User: How can a nanobody cover a patch of strands and loops where oily side chains lie among polar and charged ones? That is the problem posed by this bacterial DUF1653 domain-containing protein.

Target: MSDLITPGKYMHYKGNVYEVLGTAKHSETEEDLVLYFPAKTPGQLWVRPLAMFLEYIELNGEKTQRFKKIQ

Starting nanobody: QVQLQESGGGLVQAGGSLRLSCAVSGSISRIDVGGWYRQAPGKQREFVASIWSSGKIYYRDSVKGRFTISRDNAKNTVYLQMNSLKPEDTAVYYCNAVEIFFDGGVRADLYWGQGTQVTVSS

The two are predicted to dock like this:
């Protein structure tokens, strides 16, 4: 399977920028997880299910990507 | 406490090569992700390369084919071989290491080195 998420900078739809490391598979559940950290505060790593990272959200009746790769 | 010590930086002419090392020590059981980032003056830190315990390797597009990331698990060390260096590769290079835990949930610890200067002259 090709990676849907590649390392680089992603922008949250509210404007915050995150560095994404990529995806890991949960060793027990086999769920795919995205590893990332806020670009402004690189000392803390966040983890979130891949499906939730890739979600579209609805703003004012328009679908928008929750996270969009910018670099 | 976990410490990352970068080495191998320096001054090199365009077209030259350098090999960076990142020795990881302290209270870390394994390196699940080893990576290299760089930051030039006045710019944001940017991703360069990473190597995952799963075998996955990623590169920034602008370094693909010129840089090679590798690791030595016995020495707990991550390497970046940099060939065909260009002046735009000039930056402070930082390594990082990630340890992932699945005990009672999912969490991960992220550690950074202090950085090593790479300067590529034309």
């Amino acid at each position: 399977m090709s990676d849907l998420i590649t390392p680089g900078k992603y922008m949250h739809y509210k404007g915050n920028v995150y560095e994404v490391l990529g995806t890991a598979k949960h060793s027990e559940t086999e769920e795919d997880l995205v590893l990332y950290f806020p670009a402004k505060t690189p000392g803390q790593l966040w983890v979130r299910p891949l499906a939730m990272f890739l979600e579209y959200i609805e703003l004012n009746g328009e679908k928008t990507q929750r996270f969009k790769k910018i670099q | 406490q976990v410490q990352l010590q970068e080495s191998g930086g320096g001054l090199v002419q365009a077209g030259g090569s350098l090999r960076l090392s990142c020795a990881v020590s302290g209270s870390i059981s394994r390196i699940d992700v080893g990576g290299w980032y760089r930051q030039a003056p006045g710019k944001q830190r940017e991703f360069v390369a990473s190597i995952w315990s799963s075998g996955k390797i990623y590169y920034r597009d602008s370094v693909k084919g010129r840089f090679t990331i590798s690791r030595d698990n016995a020495k707990n060390t991550v390497y970046l071989q940099m060939n065909s260096l260009k002046p735009e590769d000039t930056a402070v290079y930082y390594c990082n290491a990630v340890e992932i835990f699945f005990d009672g949930g999912v969490r991960a610890d992220l550690y950074w080195g202090q950085g090593t200067q790479v300067t590529v002259s034309s």

Advisor: It has to bury nonpolar surface without leaving polar groups short of partners. Every structure here is computed, and every outcome reflects a predicted interface, not a measured affinity. Numbering runs sequentially along each chain, with no antibody scheme. Each variant is built on the current lead and compared with it.

User: Take S50→V + F102→H in the binder. S50, in CDR2, grazes target P7, and F102, in CDR3, rests against target H26 and S27.

Advisor: The pair is predicted to be strongly deleterious. No reliable binding arrangement emerges, so neither replacement can be singled out.

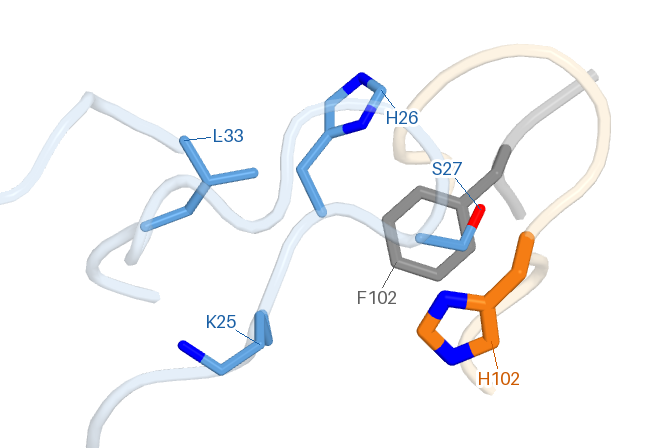
F102→H near target H26 and S27, with the old side chain gray, the new one orange and target residues blue. Each close-up shows one of several predicted models, with close polar atoms joined by dashes; a bond that most other predictions lack is treated as absent in the text.

User: What about V98→A in CDR3, where valine leans on target L45?

Advisor: That is a predicted loss. Alanine only brushes target L21 and L45, probably because it is too short to fill the space beside these leucines.

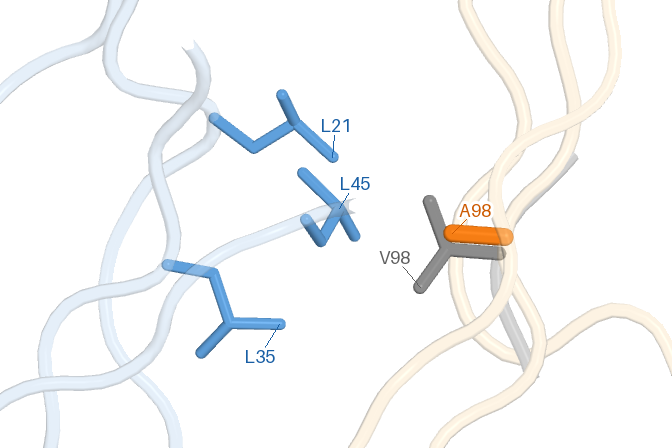
V98→A with target L21, L35 and L45.

User: And F102→M + V106→L? F102 meets target H26 and S27, while V106, also in CDR3, touches target H26, L33 and V47.

Advisor: Together they are predicted to be deleterious. M102 keeps H26 but loses S27, and L106 keeps L33 and V47 but loses H26. Both remain nonpolar, so shape may be the issue.

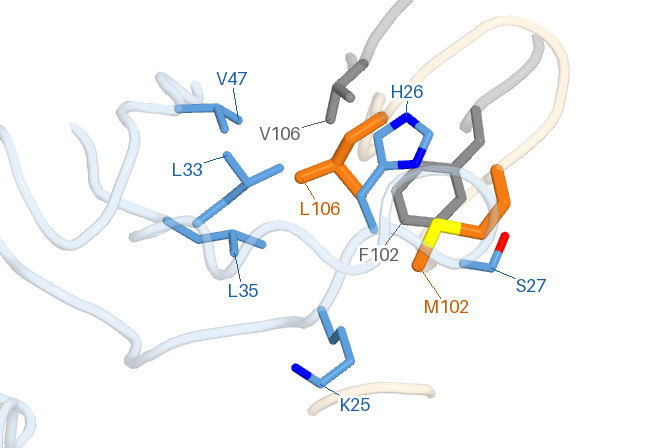
F102→M + V106→L with target H26, S27, L33 and V47.

User: How does V106→T + L110→N fare? V106 lies against target H26, L33 and V47, and CDR3's L110 against target F37 and L45.

Advisor: The result is a predicted loss. T106 hydrogen-bonds to H26 and still touches L33 and V47. N110 hydrogen-bonds to the backbone of target P42 and Q44 and retains L45, but leaves F37. The new bonds may not repay the lost nonpolar contact and the cost of shedding water.

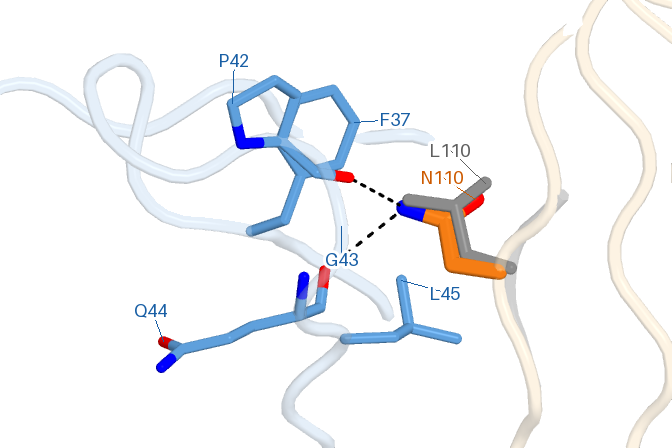
L110→N with target F37, P42, Q44 and L45.

User: Suppose L110→W alone replaces that leucine beside target F37 and L45.

Advisor: A large loss is predicted, and the complex has no dependable pose. Tryptophan's double ring is probably too bulky for the space.

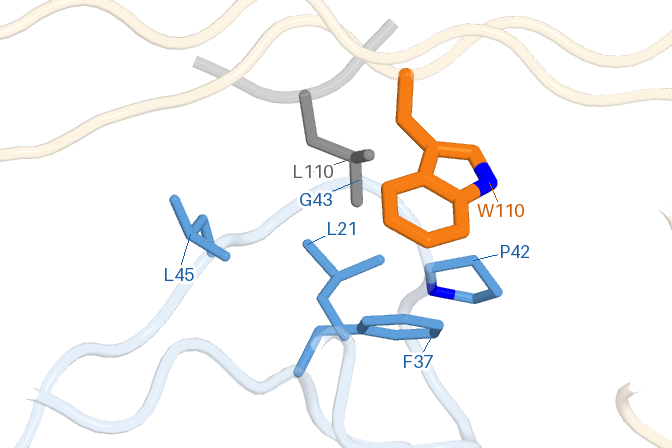
L110→W with target F37, P42 and L45.

User: What of F102→Y + V106→Y, at the positions touching target H26 and S27, and H26, L33 and V47, respectively?

Advisor: This variant is predicted to be deleterious. Both tyrosines preserve the old contacts, and Y106 also reaches target P49 and hydrogen-bonds to target E31. The contacts do not explain the loss.

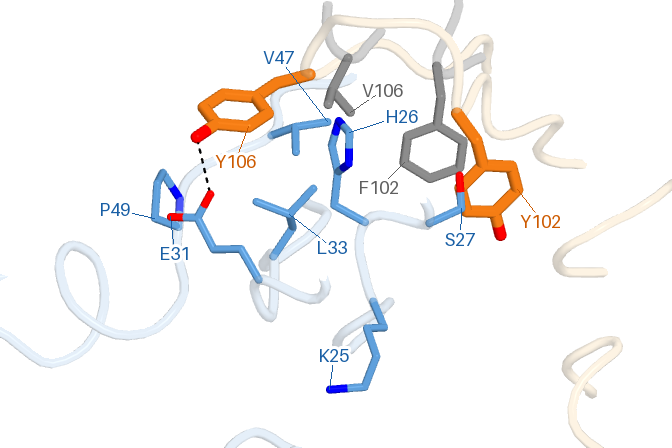
F102→Y + V106→Y with target H26, S27, E31, L33, V47 and P49.

User: Consider A108→L + L110→Q. Both CDR3 residues touch target L45, and L110 also meets target F37.

Advisor: They bring a large predicted loss, with no trustworthy placement on the target. Leucine may crowd position 108, or glutamine may be too polar for the surroundings of 110.

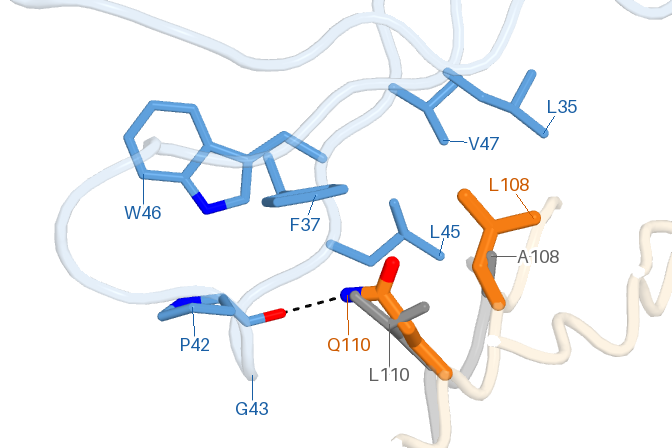
A108→L + L110→Q with target L35, F37 and L45.

User: What happens with Y58→G + F102→V? Y58, in CDR2, sits against target P7, and F102 against target H26 and S27.

Advisor: The combination is predicted to be severely deleterious, and the binder finds no convincing pose. Removing both rings plausibly strips away useful surface, though their separate roles stay unresolved.

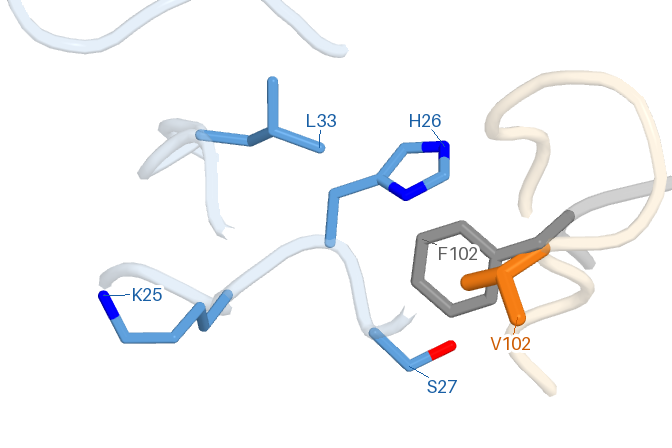
F102→V with target K25, H26, S27 and L33.

User: And D103→T, at a CDR3 position with no persistent target contact?

Advisor: It is predicted to be beneficial and becomes the current lead. Threonine makes no lasting contact either, so any effect is presumably indirect, perhaps through loop shape or the removal of a negative charge.

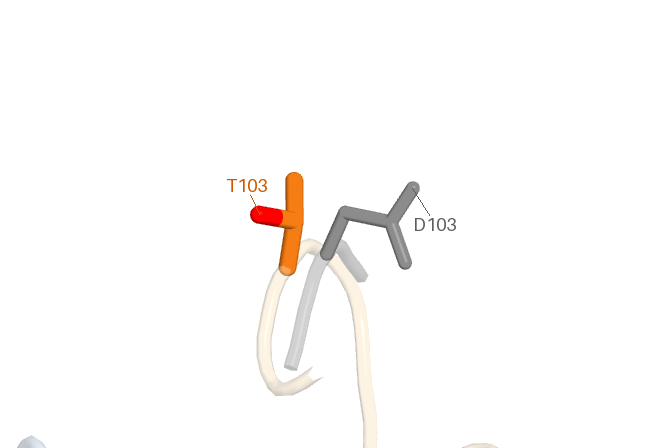
D103→T, with no target residue near enough to draw.

User: With T103 in place, what does L110→I do where leucine touches target F37 and L45?

Advisor: It gives a predicted gain and joins the current lead. Isoleucine keeps both partners and adds target G43. It matches leucine in size and nonpolar character, so its earlier branch point probably fits this edge of the site better.

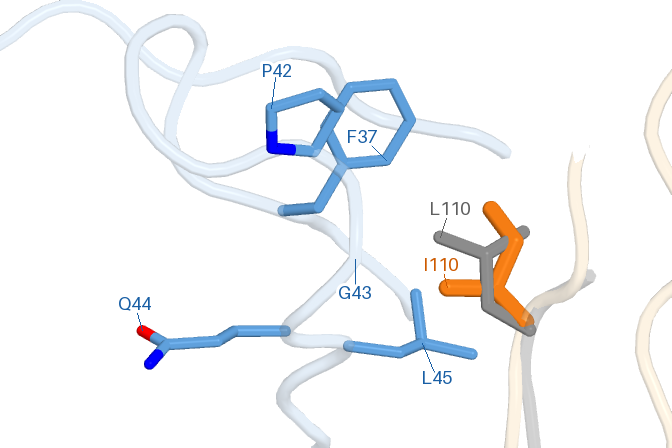
L110→I with target F37, G43 and L45.

User: How about I100→L + F101→T in CDR3? I100 contacts target L35, while F101 has no stable partner on the target.

Advisor: The pair is predicted to be beneficial, and both enter the current lead. L100 stays on L35, T101 still lacks a regular partner, and binder W52 in CDR2 now reaches L35 too. Packing around that leucine may improve, but neither replacement can take the credit alone.

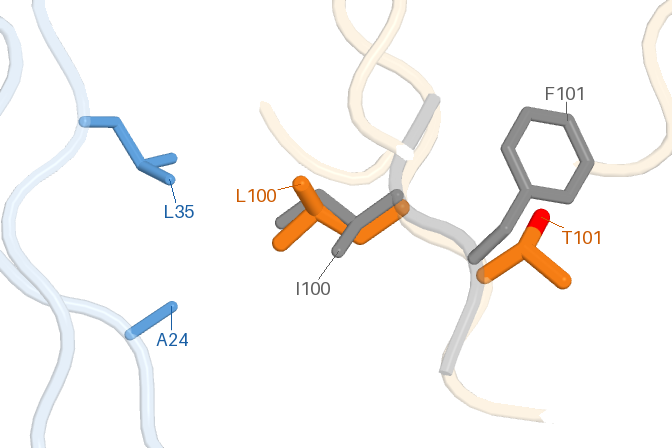
I100→L + F101→T with target A24 and L35.

User: What does Y58→F do to the ring lying against target P7?

Advisor: It is predicted to be neutral, so the current lead keeps Y58. Phenylalanine touches P7 as well, suggesting that the hydroxyl adds little.

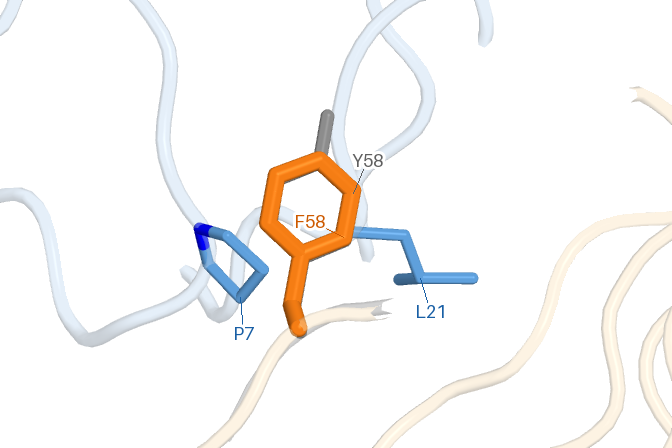
Y58→F with target P7 and L21.

User: And Y58→N + L100→P, where the existing side chains meet target P7 and L35, respectively?

Advisor: Here the predicted loss is large, and no credible complex forms in the model. Asparagine gives up the ring and proline constrains the CDR3 backbone; either could be responsible.

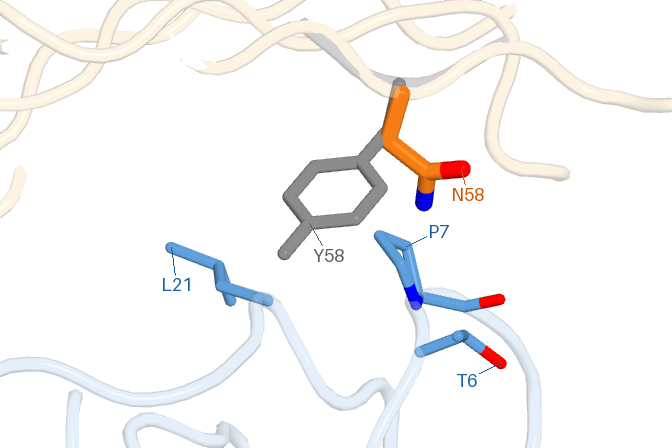
Y58→N, overlaid on the earlier design's pose, with target T6, P7 and L21.

User: Take L100→D by itself, at the contact with target L35.

Advisor: That is predicted to be strongly deleterious, leaving the binder's placement uncertain. A carboxylate beside a leucine would probably lose water without gaining a polar partner.

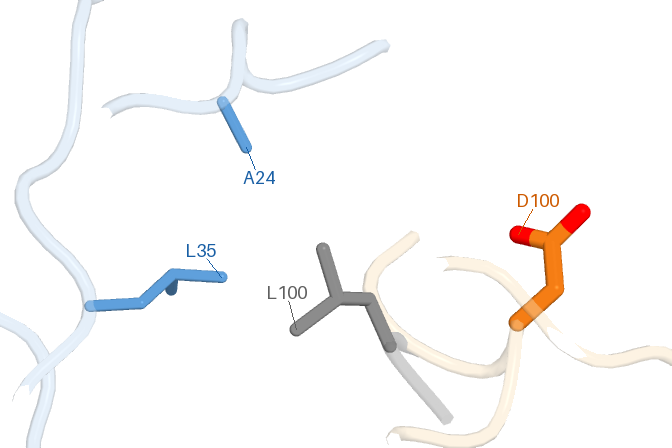
L100→D, overlaid on the earlier design's pose, with target A24 and L35.

User: What about F102→D, replacing the ring against target H26 and S27?

Advisor: A large predicted loss follows. Aspartate hydrogen-bonds to S27 but no longer packs against H26, while binder Y58 picks up target D3. The bond seems a poor substitute for the ring's surface, and nearby target E28 may repel the new charge.

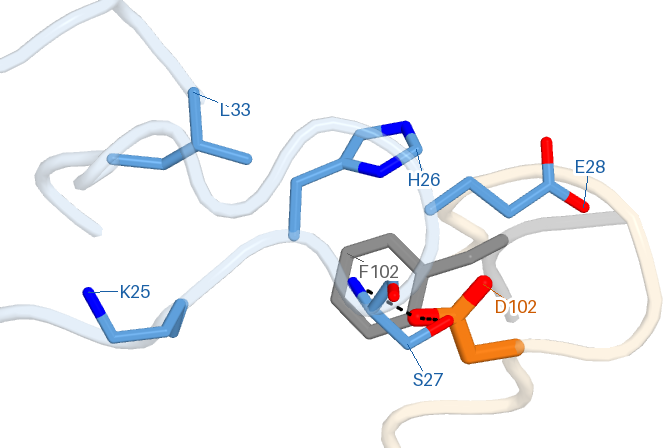
F102→D with target H26, S27 and E28.

User: And S50→W + F102→L? S50 lightly touches target P7, and F102 meets target H26 and S27.

Advisor: This pairing is predicted to be highly deleterious and yields no well-defined pose. Tryptophan may crowd position 50, or leucine may poorly replace the flat ring. The current lead stands.

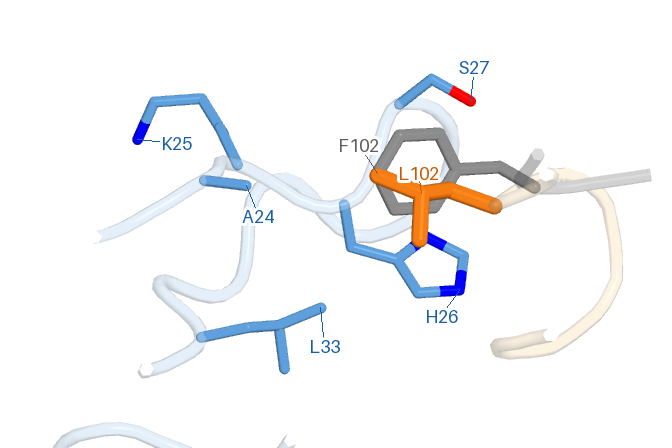
F102→L with target K25, H26, S27 and L33.

User: Which design comes out best overall?

Advisor: The one carrying I100→L + F101→T + D103→T + L110→I. It shows a large predicted gain over the start, and its modelled interface is confident.

Final nanobody: QVQLQESGGGLVQAGGSLRLSCAVSGSISRIDVGGWYRQAPGKQREFVASIWSSGKIYYRDSVKGRFTISRDNAKNTVYLQMNSLKPEDTAVYYCNAVELTFTGGVRADIYWGQGTQVTVSS

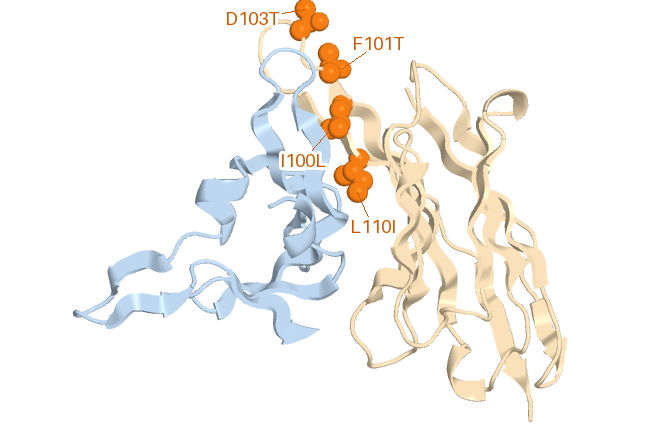
The final complex, with the target pale blue, the binder pale orange and the side chains changed from the start as orange spheres.

User: So what does this target want from a binder?

Advisor: The predictions favor closely fitted nonpolar side chains on the target's strands. In CDR3, that means valine at binder position 98 against target L45, leucine at 100 against target L35, and isoleucine at 110 against target F37, G43 and L45. They also favor keeping F102 against target H26 and S27, and threonine at 103, off the interface. The preferences for L100 over isoleucine, and for T101, V106, A108 and S50, rest on paired replacements. At 58, tyrosine or phenylalanine serves against target P7.

Other modelled contacts go untested. Binder W52 covers target L21 through A24 and L35, and binder K56 hydrogen-bonds to the backbone of target T23. In the framework, binder Y37 and W112 meet target F37, W112 also bonds to the backbone of target P42, binder F47 touches target P7, and binder Q44 and R45 engage target K9.

The predictions argue against shrinking 98 to alanine, putting tryptophan at 110, or placing aspartate at 100 or 102. They also caution against trading snug nonpolar packing for extra hydrogen bonds.